User: The target is an anti-sigma factor antagonist from a Spirochaetota bacterium, with the sequence: MNIKHEIKDRVLIISIEGELISPQALDTDKHIIALIEKEKKERVIIDLTKVDFIDSTGLGILVTIRLYCKKNKILFATVGVNEKIKRTFTVTEMTSFLNIHDTIDKLL

The starting minibinder is: SPSSISGEEFMSILRAFAESKNRRARAKAVRAAERMDRAEVREAISEISPEAGELVLKMDDETFRALVFIIRALGEEQ

A model of the two together, with the target as the first chain:
């Protein structure tokens, strides 16, 4: 699993690649939160386009990042939920909570 | 603060639920989550971990809804 980021104006874009599952996903929330704290942007977008598999641990990690952003008045969105992981988000009704959009274009 | 618990506290609840060997309490938590009943979820989670149960009382409604959906998903992964 790899994490990359890009800054576009006032937006921090964080791209996750691979499998967002335990055990390799452990501490991913801490690493992403540290990055958010360092970059101090008003908006954070989590890009899941290249995530091949996500389990309930991975969902919990996204929730912790979302809660951090809410507490710190940082606008949060999620993009790139692909066909490989779509069912997990649908059955857990995470679309509204994680502010999920099909593409980043409508967020910029 | 819009959220009354931290992300670490939220993950501690999920870990307690997922790692629990108390199958009766886990099943009770899943059924309580299906009903969206905070008191029943708190009660079932407290049987697993009293500390985790207290956190259920402190979280806001949005966070509680997220917890419920993940508990239901974890119940299906058995």
């Amino acid at each position: 699993m790899n994490i990359k980021h890009e800054i576009k104006d006032r937006v921090l874009i964080i791209s996750i690649e691979g499998e967002l599952i335990s055990p390799q996903a452990l501490d991913t929330d801490k690493h992403i939160i540290a990055l958010i704290e360092k970059e101090k942007k008003e908006r954070v977008i989590i890009d899941l386009t290249k995530v091949d598999f996500i389990d309930s641990t991975g969902l919990g990690i996204l929730v912790t990042i979302r809660l951090y952003c809410k507490k710190n008045k940082i606008l949060f969105a999620t993009v790139g939920v692909n066909e490989k992981i779509k069912r997990t988000f649908t059955v857990t009704e995470m679309t509204s909570f994680l502010n999920i959009h099909d593409t980043i274009d409508k967020l910029l | 603060s819009p959220s009354s618990i931290s992300g670490e506290e939220f993950m501690s609840i999920l870990r307690a639920f997922a790692e629990s060997k108390n199958r009766r309490a886990r099943a009770k938590a899943v059924r309580a989550a299906e009903r969206m009943d905070r008191a029943e979820v708190r009660e079932a989670i407290s049987e697993i971990s009293p500390e985790a149960g207290e956190l259920v009382l402190k979280m806001d409604d949005e966070t509680f809804r997220a917890l419920v959906f993940i508990i239901r998903a974890l119940g299906e992964e058995q």

All structures and binding outcomes here are predicted from modelled complexes, not measured.

With the starting design as the reference, summarise the binding consequence of the binder substitution M11H.

Model: Reduced binding is predicted. Met11, in the binder's helix 1, rests against target Gly60, and with histidine the binder has no reliable placement. A flexible, nonpolar chain probably covers the surface at a glycine better than a polar ring does.

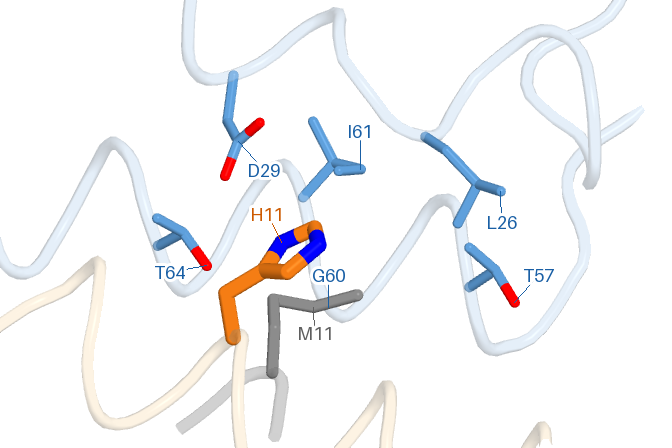
M11H near target Gly60, Ile61 and Thr64, with the old side chain gray, the new one orange and target residues blue. The close-ups each come from a single predicted structure, whose polar contacts are dashed; a bond that most other predictions lack is treated as absent in the text.

User: Explain what F10I does to binding.

Model: It is predicted to impair binding. Phe10, also in the binder's helix 1, lies against target Val63 and Leu67, whereas the variant's position is uncertain. Isoleucine is still hydrophobic, so this patch may need the reach or flat face of the phenyl ring.

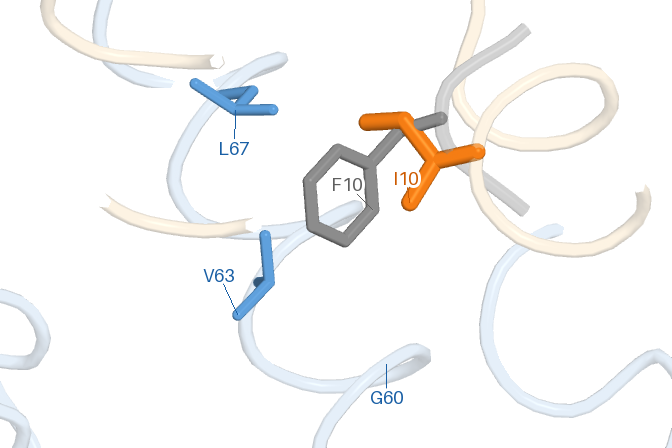
F10I beside target Gly60, Val63 and Leu67.

User: Classify the effect of E62H with A66S on binding as increased, decreased or unchanged.

Model: Decreased, in the prediction. In the binder's helix 5, Glu62 forms salt bridges with target Arg66 and Lys70 and touches Phe97, while binder Ala66 meets target Val63 and Phe97. No dependable complex emerges for the variant. Losing the charge or putting a hydroxyl against a nonpolar patch could each hurt, and this step cannot separate them.

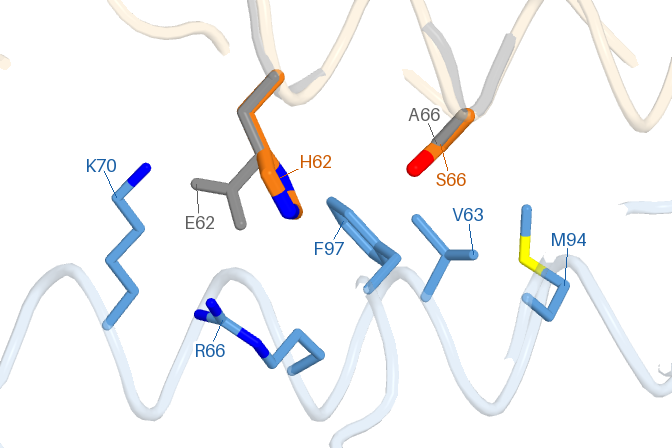
E62H and A66S laid onto the reference pose, near target Val63, Arg66, Lys70 and Phe97.

User: How would E8T with F10H change the binder's engagement with the target?

Model: It is expected to weaken engagement. Binder Glu8 has no lasting target contact, while Phe10 covers target Val63 and Leu67, and the variant cannot be placed with confidence. A polar ring on that hydrophobic patch is the likelier cause, though neither substitution is isolated.

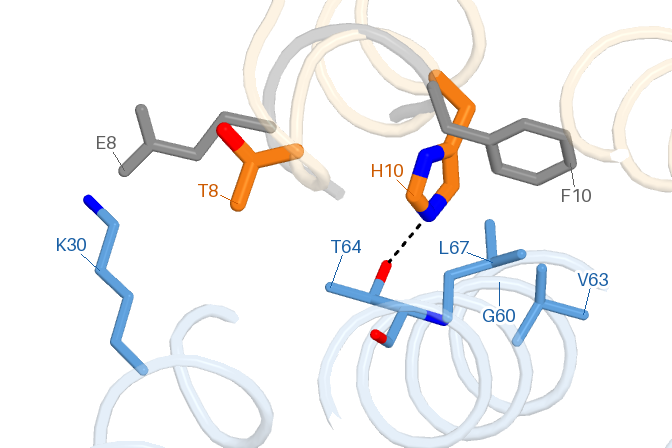
F10H and E8T with target Lys30, Val63 and Leu67.

User: Should I expect S3D with E62K to boost binding?

Model: No, expect a decline. Binder Ser3 is a loop residue without a steady partner, but E62K puts a positive charge where glutamate pairs with target Arg66 and Lys70. Repulsion is a plausible explanation, although the variant's bound arrangement is unresolved and S3D may contribute.

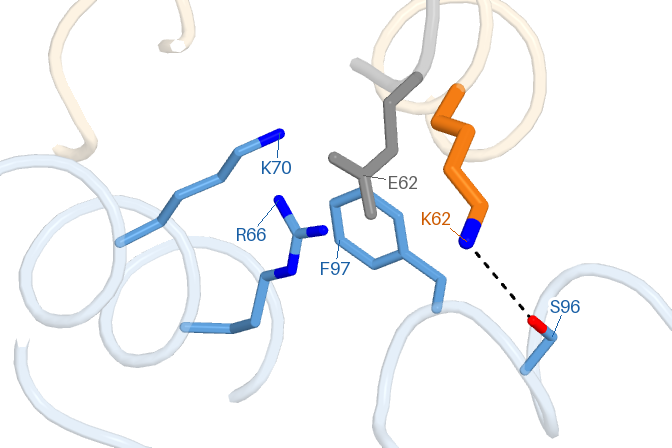
E62K near target Arg66, Lys70 and Phe97.

User: Explain whether the E62I variant gains or loses affinity compared with the reference.

Model: It loses predicted affinity, and no convincing binding mode remains. Isoleucine could in principle touch target Phe97, but it cannot form salt bridges with Arg66 and Lys70. This lone substitution suggests that the acid itself matters, which fits the histidine and lysine variants too.

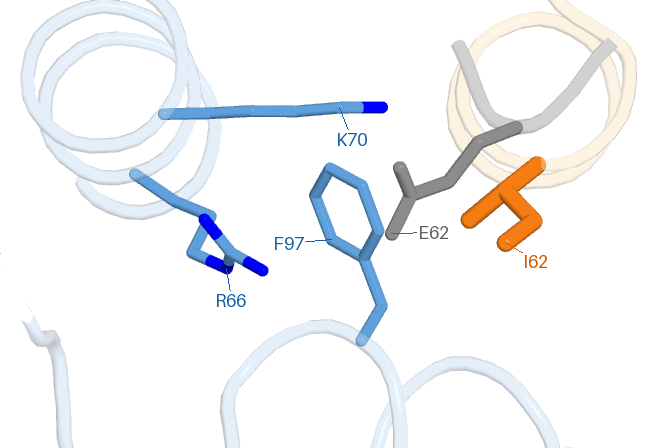
E62I beside target Arg66, Lys70 and Phe97.

User: Summarise the binding consequence of S3A with G7P.

Model: Essentially unaltered binding is predicted. Binder position 3 still has no stable contact. In helix 1, Gly7 only grazes target Thr64, whereas proline sits against Thr64, Leu67 and Tyr68. Binder Leu14 replaces Met11 on target Gly60, and binder Ile70 reaches target Val63, but binder Glu77 comes near the like charge of target Asp55. These shifts may offset one another, and neither substitution is kept.

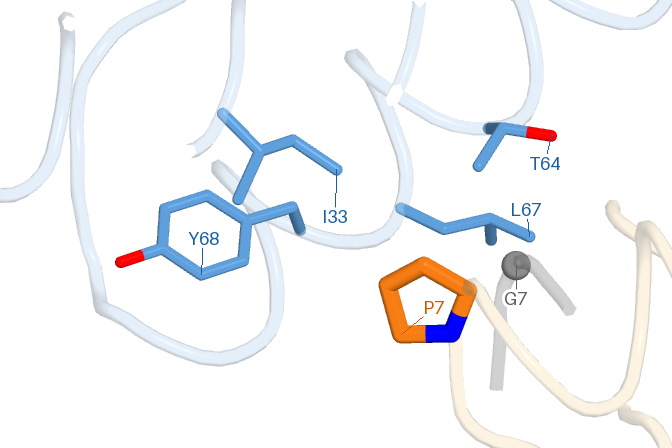
G7P with target Thr64, Leu67 and Tyr68.

User: Explain what G7N with E77Q does to binding.

Model: The pair impairs modelled binding. In the reference, binder Gly7 brushes target Thr64, and Glu77 in the binder's helix 5 hydrogen-bonds to target Ser56. Glutamine could still make such a bond, but the variant's structure is too uncertain to show which site suffers.

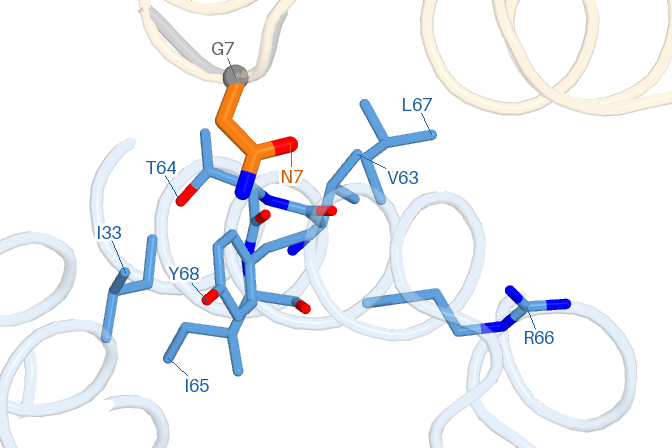
G7N laid onto the reference pose, near target Thr64, Leu67 and Tyr68.

User: Classify the effect of S4E as increased, decreased or unchanged binding.

Model: About unchanged, by prediction. Neither serine nor glutamate at this binder loop position holds onto the target. Binder Glu77 adds a hydrogen bond to the backbone of target Ser56 without evident benefit, and the reference stays.

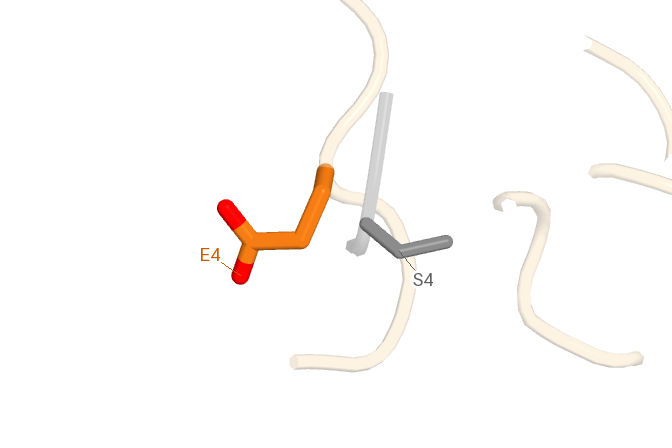
S4E, with no target residue close enough to draw.

User: How would S1Q with D60Q change engagement?

Model: It weakens predicted engagement. Binder Ser1 hardly reaches target Lys71, while Asp60, in a binder loop, forms a salt bridge with target Lys70. The variant has no well-defined position on the target. Neutralising the aspartate may be responsible, but S1Q cannot be excluded.

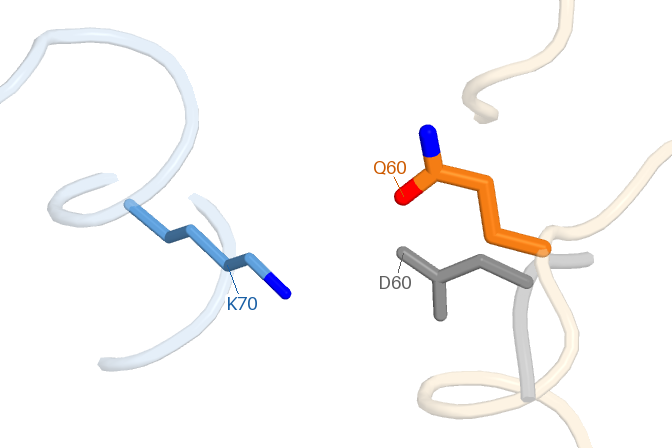
D60Q beside target Lys70.

User: Should I expect G7N alone to boost binding?

Model: No, a decline is expected, even without E77Q. Glycine's faint contact with target Thr64 gives way to an unreliable complex. Since proline is tolerated here, size alone is a poor explanation; asparagine's polar amide may be ill suited to the surface around target Leu67 and Tyr68.

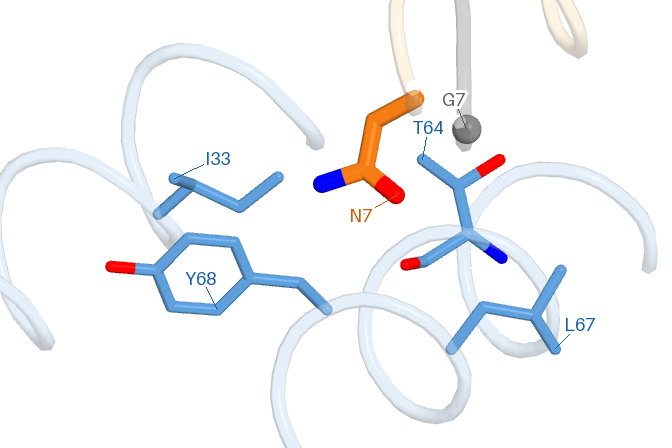
G7N near target Ile33, Thr64, Leu67 and Tyr68.

User: Explain whether A66E gains or loses affinity against the reference.

Model: It loses computed affinity. Binder Ala66 faces target Val63 and Phe97, and with glutamate no trustworthy fit is found. Burying a charge among these nonpolar side chains is probably costly. The starting design is still the reference.

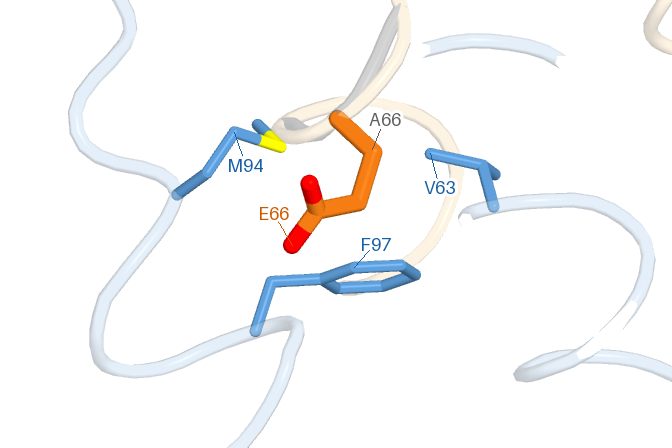
A66E laid onto the reference pose, near target Val63, Met94 and Phe97.

User: Summarise the binding consequence of A73M with L74M.

Model: Greatly enhanced binding is predicted, and this variant becomes the reference. In the binder's helix 5, Ala73 only skims target Ser56 and Thr92, whereas Met73 reaches target Asp55, Ser56, Leu59 and Thr88. Binder Met74 keeps leucine's contact with Ser56. Elsewhere, binder Met11 gains target Ile61, binder Arg65 meets target Glu93, and binder Phe69 trades Glu93 for target Leu59.

A long, flexible side chain seems to fill space that alanine leaves empty. The contacts point to position 73, but the improvement can be credited only to the pair.

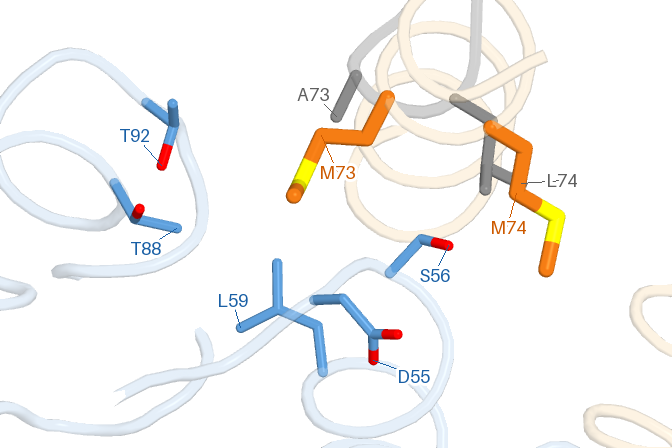
A73M and L74M with target Asp55, Ser56, Leu59, Thr88 and Thr92.

User: Explain what A66M does to the binding of this reference.

Model: It enhances predicted binding and is carried forward. In this background, binder Ala66 touches only target Phe97, while methionine spans Val63, Glu93, Met94 and Phe97. Binder Leu14 also takes over target Gly60 from binder Met11, and binder Arg15 approaches the like-charged target Lys30. The site apparently has room for a longer side chain, so glutamate's problem is more likely charge than length.

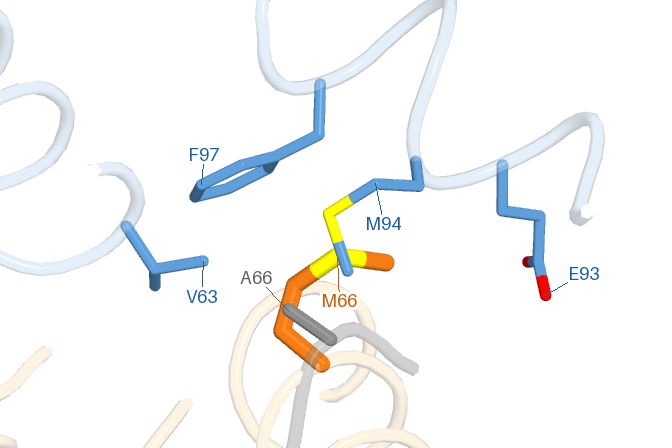
A66M among target Val63, Glu93, Met94 and Phe97.

User: Classify the effect of F10Y with M11A as increased, decreased or unchanged binding.

Model: Decreased, as modelled. Binder Tyr10 keeps phenylalanine's contacts with target Val63 and Leu67. Binder Ala11 touches target Thr64, where methionine reaches Ile61, and binder Ile70 loses target Ser56. The shorter side chain may leave a gap, or tyrosine's hydroxyl may be unwelcome; this step does not distinguish them.

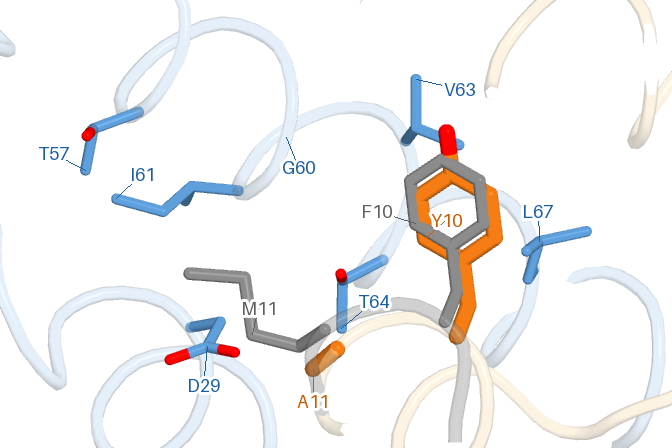
F10Y and M11A near target Ile61, Val63, Thr64 and Leu67.

User: How would L55D change engagement?

Model: It leaves predicted engagement about the same. Position 55 in the binder's helix 4 makes no persistent target contact as either leucine or aspartate, which probably explains the tolerance. The substitution is not retained.

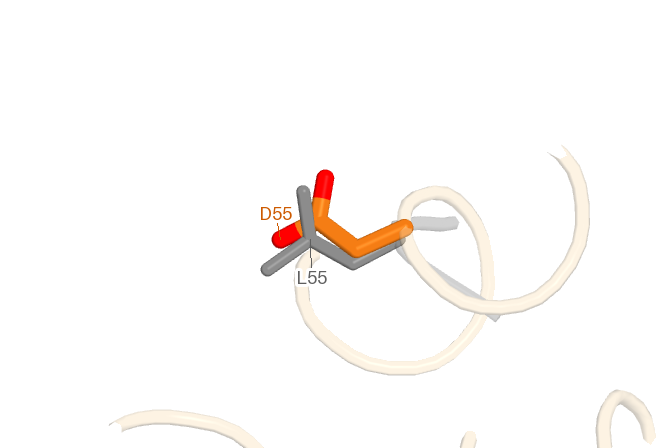
L55D, with no target residue near enough to show.

User: Should I expect M66I with E76A to boost binding?

Model: No, expect a drop. Binder Ile66 keeps target Val63, Met94 and Phe97 but lacks methionine's contact with Glu93. Position 76 in the binder's helix 5 has no steady partner either way. Binder Glu77 now touches target Asp55, but binder Asp60 loses its salt bridge to target Lys70, and binder Thr63 leaves target Leu67. Isoleucine branches near the backbone and may seat the helix differently, though E76A could contribute.

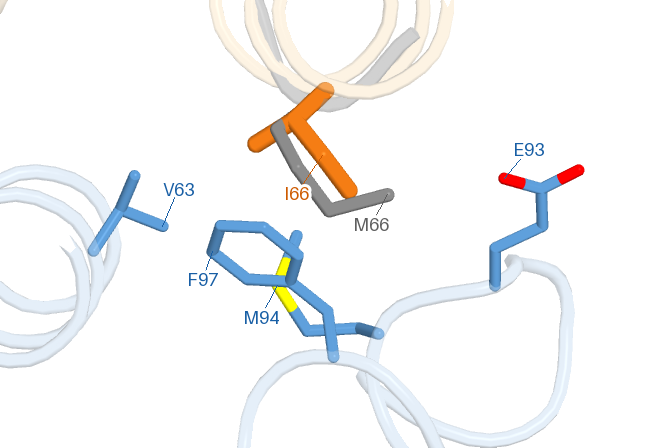
M66I with target Val63, Glu93, Met94 and Phe97.

User: Explain whether S3D with M66I gains or loses affinity compared with the reference.

Model: It loses predicted affinity, so the reference stands. Binder position 3 remains without a regular contact. Ile66 here touches the same target residues as methionine, Glu93 included, yet binder Thr63 again parts from target Leu67. Two declines with different companions implicate M66I, perhaps through its shape, although it is never tried alone.

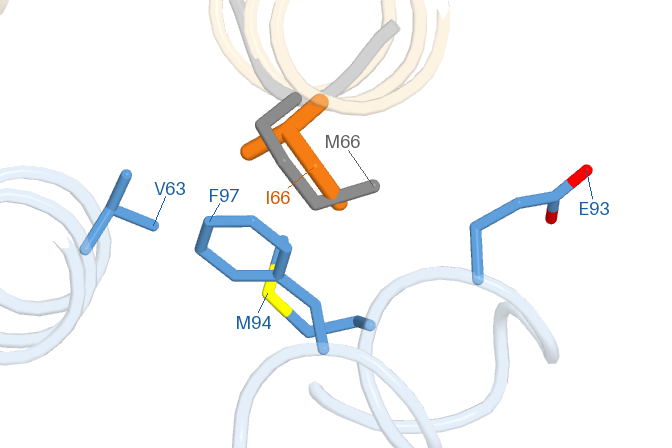
M66I beside target Val63, Glu93, Met94 and Phe97.

User: Which design is best overall?

Model: The one carrying A66M, A73M and L74M, which is predicted to bind far better than the start and has a confidently modelled interface. Its sequence is: SPSSISGEEFMSILRAFAESKNRRARAKAVRAAERMDRAEVREAISEISPEAGELVLKMDDETFRMLVFIIRMMGEEQ

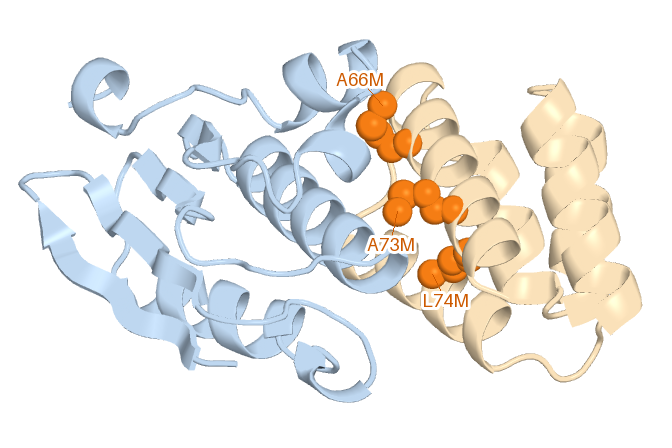
The whole final complex, with the target pale blue, the binder pale orange and side chains that differ from the start as orange spheres.

User: What does this target want from a binder?

Model: The predictions favor a hydrophobic face built from helices 1 and 5. Long, flexible, nonpolar side chains suit binder position 66, against target Val63, Met94 and Phe97, and the binder pair 73 and 74, around target Ser56 and Thr88. Binder Phe69 and Ile70 fill out that face, though neither is varied. In helix 1, the predictions prefer phenylalanine at 10, over target Val63 and Leu67, and methionine at 11, by target Ile61.

Around this core they favor complementary charges, especially binder Glu62 and probably Asp60, both paired with target Lys70. The final model also links binder Arg15 to target Asp29 and binder Arg65 to target Glu93, and hydrogen-bonds binder Glu77 to target Ser56.

On the binder, the predictions argue against removing the acid at 62, and against asparagine at 7, isoleucine at 10, histidine at 11, and glutamate or probably isoleucine at 66. Substitutions away from the interface, at 4 and 55, bring no expected gain.